# Mutating an antibody Fv against 3-hydroxybutyryl-CoA dehydrogenase

The target, bacterial 3-hydroxybutyryl-CoA dehydrogenase: MPLVEVVRGEQTSDETFETAHRLVKEFNKTAISVEDAPLFAVNRILVPMINEAVFVLGEGIASAEDIDEGMKLGASHPIGPLALADLIGLDTTLLVIETLYTETNDSKYRPAPLLKKYVRAGRLKRKTGEGFYSYK

The starting Fv: VH: QVQLVQSGAEVKKPGASVKVSCKASGYTSDNLLINWVRQAPGQGLEWMGDIILKFNIPQYDKKFQGRVTMTRDTSISTAYMELSRLRSDDTAVYYCARLVSDKKGNDRGEVWGQGTTVTVSS VL: DIQMTQSPSFLSASVGDRVTITCRASQGSSNDLAWYQQKPEKAPKRLIYAASNLVSGVPSRFSGSGSGTEFTLTISSLQPEDFATYYCQQEYYDTDTFGQGTKLEIK

Backbone model:
């Protein structure tokens, strides 16, 4: 985990913020600066991306395997979005996107219905052996 | 483009079983979610359950638990709904449907089969 | 179990009227609620998704609102083709429950 998001709150001084950045570098990690907002930066992008991949799957546009291969080859992602969802956990992913939907009240963050169906069916994560993929 | 085609009408006696088929065409993946919904004459829509075509893990409404079995045959892109121990109040039109819309809610994501009339009479 | 209760069950109205149909869920959940229109001898057709979003191609006289346990479908100026039965449906938790329906007839 080479990345740390350093969060600036309303009460955070410039000196405190700069000190946090220096500490992150001291631990040989990369700091990025973010404001205190829902899901910060990385998850605010990744979780909606996973949710969009589930819409693509549910619409029948491509298989889970082809979606993930397409993102790995086409966008140089180290892991495809549906495999990433299985790694995180579909129940966790659903909770996070639901939180974003509720806090923003923006329909572009509507949880993909197929994600909800997978969670309801008990296909939750790589650790339990089943998500969008089956694991041995 | 995308179509769901159901098996034909059935007439059954009380106590029998019925198995309705729903063949999907125009899809490129077997990750389709198929819902089963019925409607008795003059009555509202009643969700019975669903199944993800790729997996054999259905979900049933509690009202039908114990009498309904939803299965699939992915080699022919077909879902099945079997209802056992039929009663006269099971007389209805049975629909298979994909109720998941695309991100913008377009009709392309919503597809209904033509319906299968099941009549249960002595 | 989530129960969906629509009101009214039956509505008689004239062309040009503003009509409102309410759907109440027995417990709060996500706002993933849809409204469907069904004409006799036809499969239902979705009008509204996610409580308030209009399906593409559906006339703008239809609108949806609400959250939590109470949702509303409004037709601002009723047209002859709007005489049908309307259903709400919620997708959350254990079931994809439909309301019992509202039959809208011409006066």
């Amino acid at each position: 985990m080479p990345l740390v998001e350093v969060v600036r709150g309303e009460q955070t001084s410039d000196e405190t913020f700069e000190t946090a950045h220096r500490l992150v570098k001291e631990f040989n990690k990369t700091a990025i600066s973010v404001e205190d907002a829902p899901l910060f930066a990385v998850n605010r992008i990744l979780v909606p991306m996973i949710n969009e991949a589930v819409f693509v799957l549910g619409e029948g546009i491509a298989s889970a395997e082809d979606i993930d291969e397409g993102m790995k080859l086409g966008a140089s992602h180290p892991i495809g979005p549906l495999a990433l969802a299985d790694l995180i956990g579909l129940d966790t992913t659903l909770l996070v996107i639901e939180t974003l939907y509720t806090e923003t009240n923006d329909s572009k963050y509507r949880p993909a219905p197929l994600l909800k169906k997978y969670v309801r069916a008990g296909r939750l994560k790589r650790k339990t052996g089943e998500g969008f993929y089956s694991y041995k | 483009q995308v179509q769901l085609v159901q098996s034909g009408a059935e007439v059954k006696k009380p106590g029998a079983s019925v198995k309705v088929s729903c063949k999907a065409s125009g899809y490129t993946s077997d990750n389709l979610l198929i819902n089963w919904v019925r409607q008795a004459p003059g009555q509202g829509l009643e969700w019975m359950g669903d199944i993800i075509l790729k997996f054999n893990i259905p979900q049933y409404d509690k009202k039908f638990q114990g009498r309904v079995t939803m299965t699939r045959d992915t080699s022919i892109s077909t879902a099945y709904m079997e209802l056992s121990r039929l009663r006269s109040d099971d007389t209805a039109v049975y629909y298979c449907a994909r109720l998941v819309s695309d991100k913008k809610g377009n009709d392309r994501g919503e597809v209904w089969g033509q319906g299968t009339t099941v009549t249960v009479s002595s | 179990d989530i129960q969906m209760t629509q009101s009214p069950s039956f509505l008689s109205a004239s062309v040009g009227d503003r009509v409102t149909i309410t759907c109440r869920a027995s417990q709060g959940s996500s706002n993933d609620l849809a409204w469907y229109q069904q004409k006799p001898e036809k499969a239902p057709k979705r009008l509204i998704y996610a409580a308030s979003n209009l399906v593409s191609g559906v006339p703008s006289r239809f609108s949806g609102s609400g959250s939590g346990t109470e949702f509303t479908l409004t037709i601002s100026s009723l047209q002859p083709e709007d005489f049908a039965t309307y259903y709400c449906q919620q997708e959350y938790y254990d079931t994809d429950t439909f309301g019992q329906g509202t039959k809208l007839e011409i006066k």

The site has an acidic helical stretch, carrying Glu52 and Glu59, and a basic one, carrying Lys116, Lys117 and Arg120. Leu57, Pro113, Leu114 and Tyr118 offer nonpolar surface, and loops add Arg110 and Arg123.

Binder residues are marked HC (heavy chain) or LC (light chain), and unmarked residues belong to the target. Numbering is sequential along each chain. All structures and binding effects are computed, not measured.

## HC leucine 32 to glycine, LC tyrosine 93 to arginine

With these mutations, the binder is predicted to bind far more tightly than the starting Fv. HC Leu32 has no steady contact, whereas glycine brushes Leu57, Gly58 and Leu114. LC Tyr93 only grazes Arg120, whereas arginine makes a backbone hydrogen bond to it and a salt bridge to Glu98. Closer approach, charge pairing or both may contribute. This design becomes the template, the best so far and the basis for further mutations.

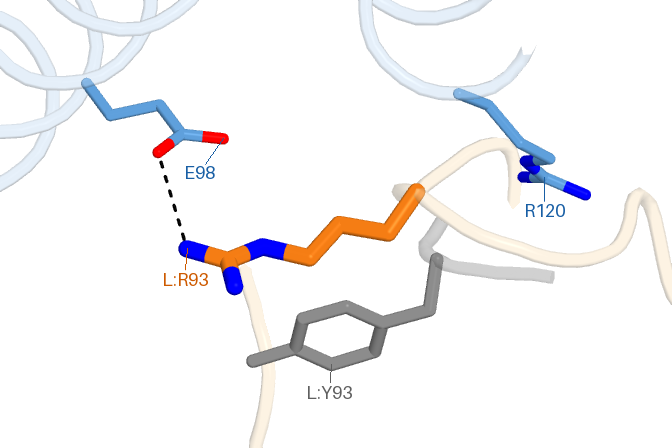
LC tyrosine 93 (gray) to arginine (orange), with target Glu98 and Arg120 (blue). In every panel, a dashed line is a polar contact in that particular model; the text counts only contacts that most of the models share.

## HC arginine 98 to aspartate

For this variant, predicted binding deteriorates. HC Arg98 hydrogen-bonds to the Gly58 backbone, while the shorter aspartate holds no steady contact. The position probably needs a long hydrogen-bond donor, and the template keeps arginine.

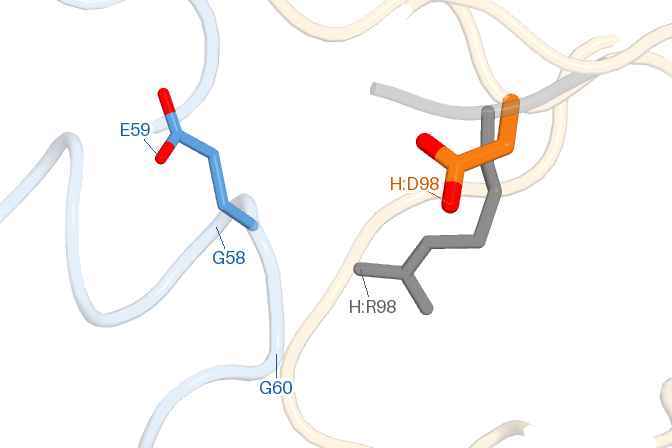
HC arginine 98 to aspartate, with target Gly58, Glu59 and Gly60.

## LC tyrosine 92 to glycine, LC aspartate 94 to leucine

Here the expectation is about the same binding. LC position 92 only skims Lys116 with either residue. LC Asp94's backbone hydrogen bond to Arg120 disappears, but LC Asp96 gains a salt bridge to that arginine, perhaps compensating. Neither mutation is kept.

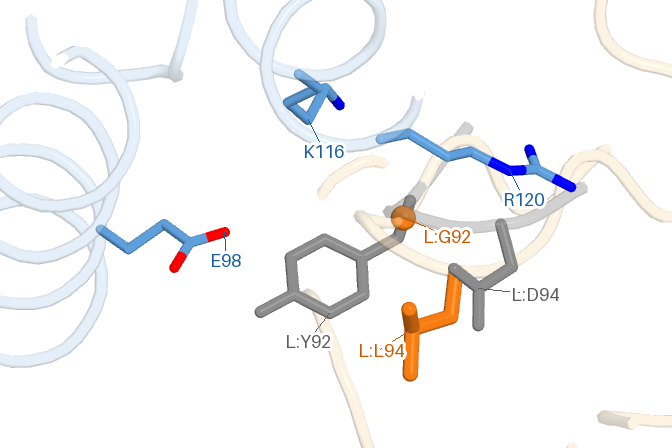
LC tyrosine 92 to glycine and aspartate 94 to leucine, with target Glu98, Lys116 and Arg120.

## HC tyrosine 27 to tryptophan, HC isoleucine 52 to leucine

This variant is modelled as a severely compromised binder and is dropped. In the template, HC Tyr27 lightly touches Gly60 and Ile61, and HC Ile52 rests against Lys117 and Tyr118. The variant cannot be placed reliably, so contacts cannot say whether the larger ring or the altered branching matters.

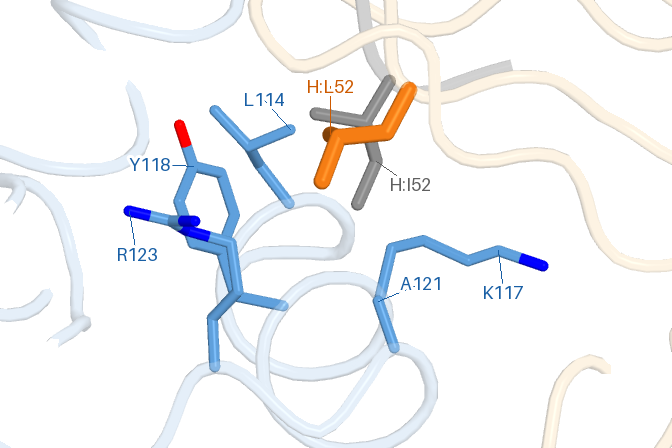
HC isoleucine 52 to leucine, with target Leu114, Lys117 and Tyr118.

## HC glycine 32 to alanine

In the prediction, this mutant looks like a large step backward. HC Gly32 lies just beside Leu57, Gly58 and Leu114, and one added methyl leaves no dependable complex. Glycine stays. Its backbone freedom may matter as well as its size, since the starting Fv does dock with leucine here.

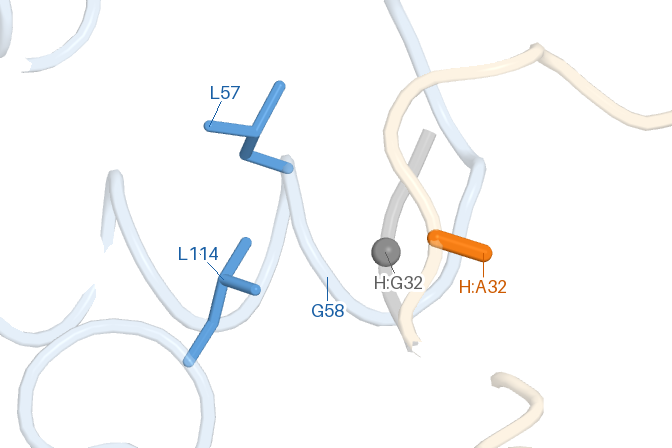
HC glycine 32 to alanine, with target Leu57, Gly58 and Leu114.

## HC lysine 54 to tyrosine, LC asparagine 31 to tyrosine

With two new tyrosines, the binder is predicted to bind far less tightly. HC Lys54 normally pairs with Glu65, and LC Asn31 hydrogen-bonds to Tyr101 and Asn105. Bulky rings may disrupt either set of polar contacts, but no trustworthy arrangement emerges. The template stands.

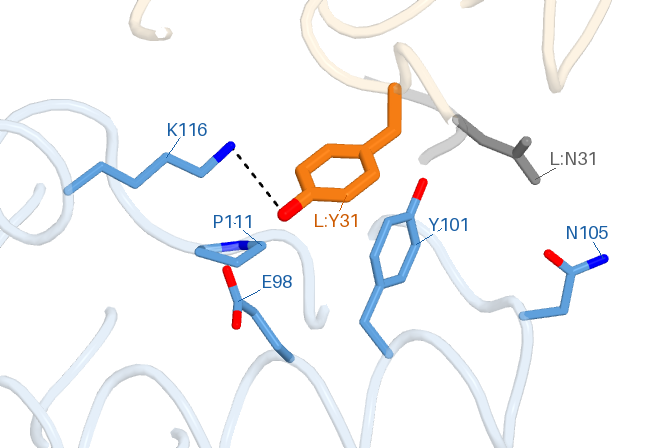
LC asparagine 31 to tyrosine, with target Tyr101 and Asn105.

## HC isoleucine 52 to phenylalanine, HC phenylalanine 55 to methionine

For this pair, modelled binding deteriorates sharply. Both original residues lean on Tyr118. In the variant the binder shifts, setting HC Phe52 against Tyr133 and Tyr135 while HC Met55 grazes Tyr133. Contacts with Leu57, Leu114 and Arg120 are lost, suggesting that the pair fits the original patch poorly. Neither is kept.

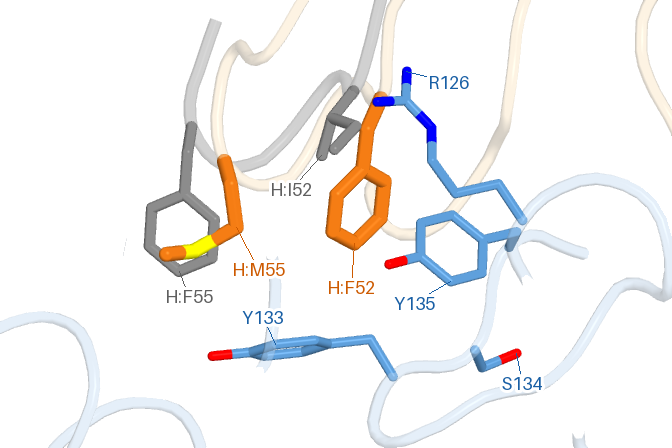
HC isoleucine 52 to phenylalanine and phenylalanine 55 to methionine, with the template overlaid on the variant's pose near target Tyr133 and Tyr135.

## HC aspartate 107 to isoleucine

Here the expectation is better binding. HC Asp107 has no stable contact, while isoleucine lightly touches Glu52 and Glu59. HC Ser101 and the HC Arg108 backbone also gain hydrogen bonds to Glu59, although LC Asp96 loses its salt bridge to Lys117. Removing a negative charge probably lets the loop settle against the acidic patch. This design becomes the template.

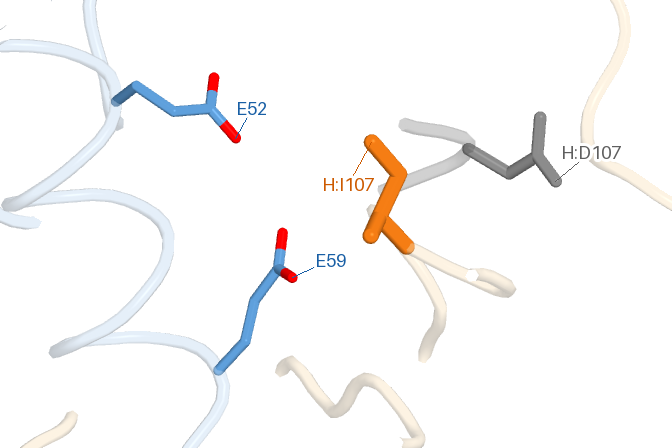
HC aspartate 107 to isoleucine, with the earlier binder overlaid on the variant's pose near target Glu52 and Glu59.

## HC asparagine 31 to leucine, LC tyrosine 49 to asparagine

This variant is computed to be a much poorer binder and is set aside. HC Asn31 lies against Leu57 and hydrogen-bonds to the Ala62 backbone, while LC Tyr49 skims Ser107 and Arg110. Losing the amide, the ring or both may explain why no reliable complex results.

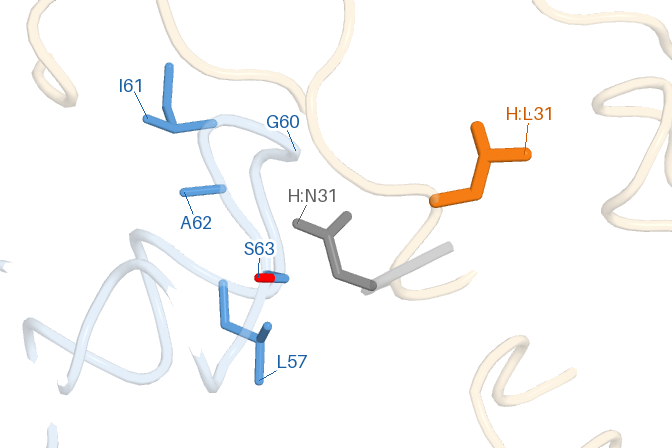
HC asparagine 31 to leucine, overlaid on the template's pose near target Leu57 and Ala62.

## HC asparagine 31 to leucine, HC serine 101 to tyrosine

This mutant looks like a major setback in predicted binding, with no settled placement. HC Ser101 hydrogen-bonds closely with Glu59, where tyrosine may be too large. HC Leu31 is also suspect, but it is never tested alone. The template is unchanged.

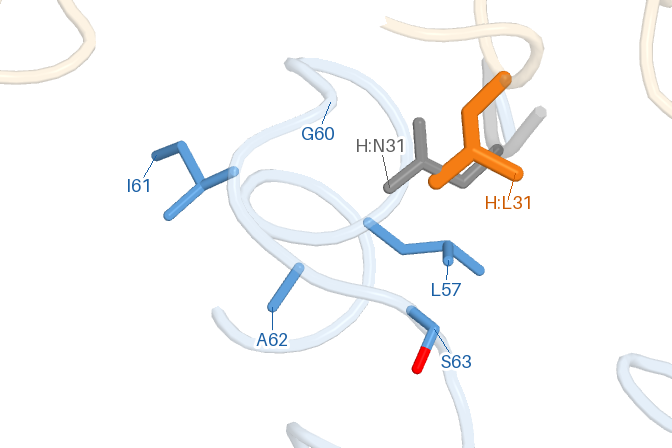
HC asparagine 31 to leucine, with target Leu57, Ile61 and Ala62.

## LC aspartate 96 to arginine

With this charge reversal, the binder is expected to bind far less tightly. LC Asp96 now only brushes Lys117, so repulsion from that lysine seems likelier than a lost contact. There is no dependable structure to confirm this, and arginine is rejected.

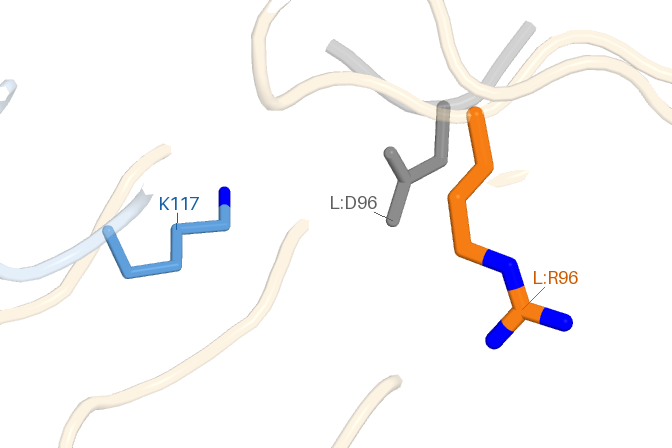
LC aspartate 96 to arginine, with target Lys117.

## LC glutamate 91 to tryptophan

For this variant, predicted binding deteriorates greatly. LC Glu91 forms salt bridges with Arg110 and Lys116, which a bulky, neutral ring cannot replace. That loss may be why the variant cannot be placed with confidence. Glutamate stays.

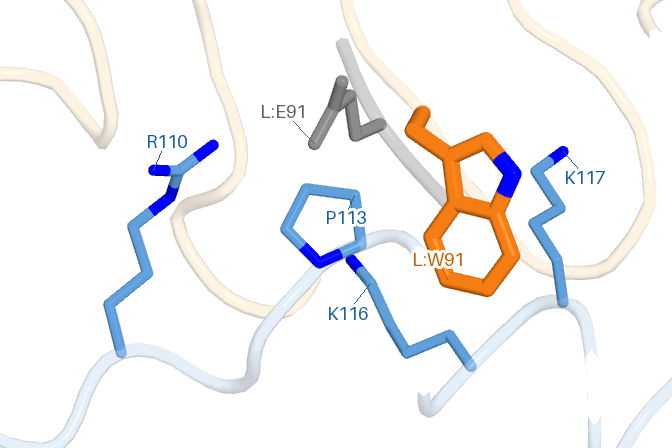
LC glutamate 91 to tryptophan, overlaid on the template's pose near target Arg110 and Lys116.

## LC alanine 50 to tryptophan

Here the prediction is much worse binding. LC Ala50 just reaches Tyr101, Ser107 and Arg110. Tryptophan presses against Arg110, while HC Gln59 loses its hydrogen bond to the Lys117 backbone. The ring may nudge the binder out of position, and it is not kept.

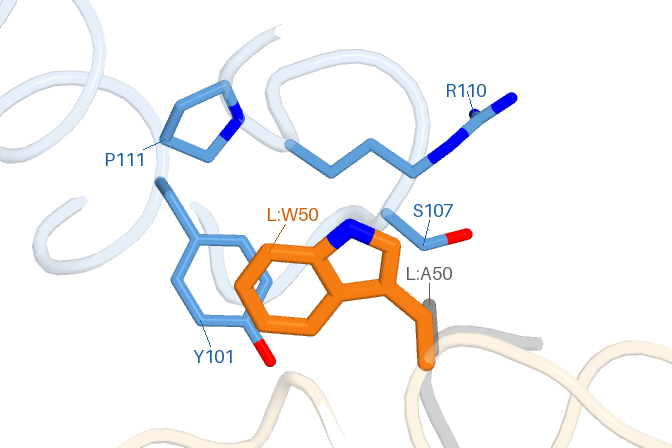
LC alanine 50 to tryptophan, with target Tyr101, Ser107 and Arg110.

## LC glutamate 91 to methionine

This variant is modelled as a badly compromised binder and is discarded. Methionine merely grazes Lys116, and LC Glu91's salt bridges are gone. Because the two side chains are similar in size, the result points to charge more than bulk.

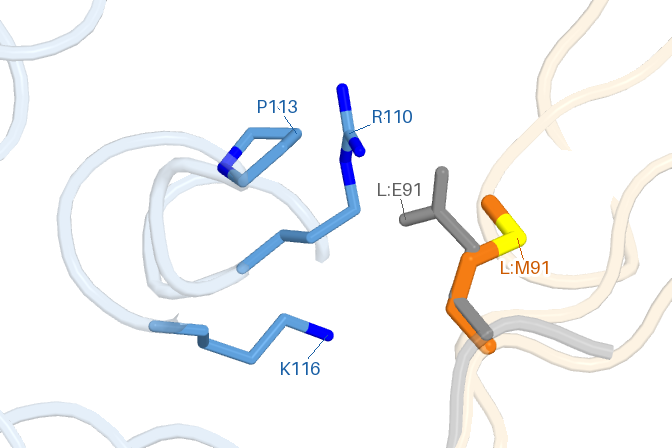
LC glutamate 91 to methionine, with target Arg110, Pro113 and Lys116.

## LC alanine 50 to tyrosine

By computation, this mutant looks like a long step backward. Where alanine touches lightly, tyrosine lies against Tyr101, Arg110 and Pro111 and hydrogen-bonds to the Pro111 backbone. However, LC Asn31 loses its bond to Tyr101, and LC Asp32 its salt bridge to Arg110. The new contacts apparently displace more useful ones, so alanine stays.

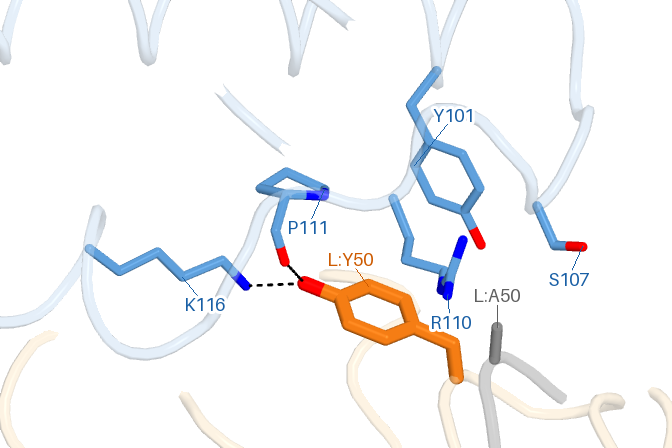
LC alanine 50 to tyrosine, with target Tyr101, Arg110 and Pro111.

## LC glutamate 91 to arginine

With arginine here, the binder is predicted to bind far less tightly, and no credible complex emerges. Arg110 and Lys116 would face a positive charge in place of their acidic partner, probably adding repulsion. The template keeps glutamate.

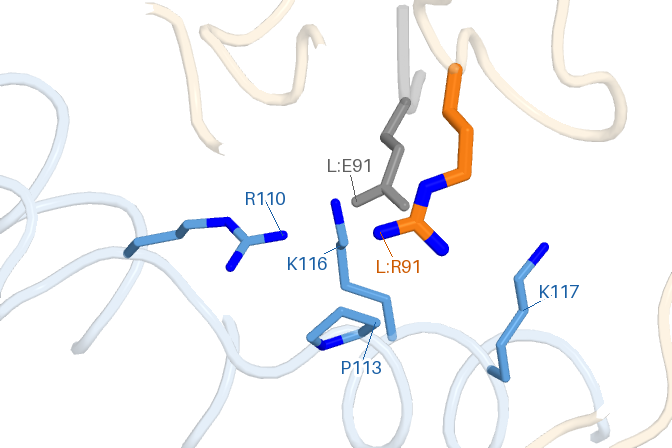
LC glutamate 91 to arginine, overlaid on the template's pose near target Arg110 and Lys116.

## HC phenylalanine 55 to leucine, LC aspartate 96 to tryptophan

For this variant, predicted binding improves. HC Leu55 retains phenylalanine's contacts with Tyr118 and Arg123, though not Phe132. LC Asp96 brushes Lys117, while tryptophan has no steady partner. Elsewhere, HC Leu33 gains contact with Pro113, HC Gln59 moves its hydrogen bond from the backbone of Lys117 to the side chain, and HC Lys54 loses its salt bridge to Glu65. These mixed changes do not clearly explain the gain or credit either mutation. Both are kept.

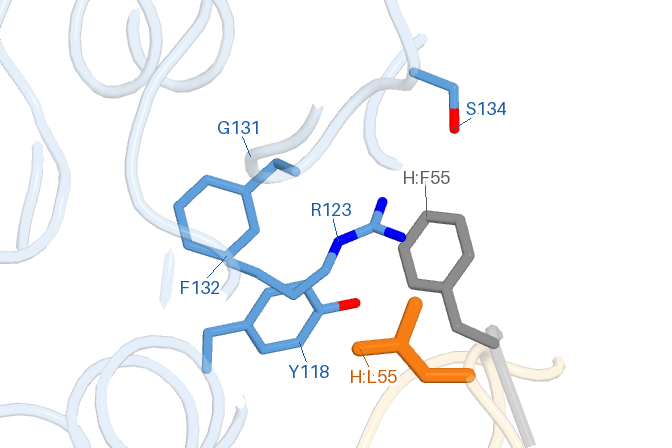
HC phenylalanine 55 to leucine, with target Tyr118, Arg123 and Phe132.

## The resulting design and what the target wants

The best design overall: VH: QVQLVQSGAEVKKPGASVKVSCKASGYTSDNGLINWVRQAPGQGLEWMGDIILKLNIPQYDKKFQGRVTMTRDTSISTAYMELSRLRSDDTAVYYCARLVSDKKGNIRGEVWGQGTTVTVSS VL: DIQMTQSPSFLSASVGDRVTITCRASQGSSNDLAWYQQKPEKAPKRLIYAASNLVSGVPSRFSGSGSGTEFTLTISSLQPEDFATYYCQQEYRDTWTFGQGTKLEIK

It carries HC Gly32, HC Leu55, HC Ile107, LC Arg93 and LC Trp96, and is predicted to bind far better than the starting Fv, with a confidently modelled interface.

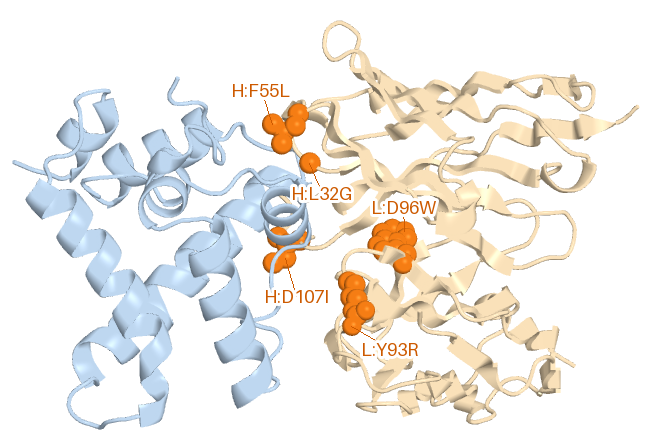
The whole complex, with the target pale blue, the binder pale orange and side chains that differ from the start as orange spheres.

The predictions favor matching each side of the site by charge. On the basic side, LC Glu91 pairs with Lys116, LC Asp32 with Arg110, and HC Asp50 with Lys117, although only the first is tested by mutation. On the acidic side, HC Arg108 pairs with Glu52 and Glu59, HC Arg98 reaches the Gly58 backbone, and neutral isoleucine is preferred to aspartate at HC 107. Aliphatic side chains at HC 33, 52 and 55 cover the surface around Leu114 and Tyr118.

The predictions also favor glycine at HC 32 and a small residue at LC 50. They disfavor removing the acid at LC 91 or placing arginine at LC 96. Changes at HC 31 and HC 52 look risky too, though that evidence comes only from paired mutations.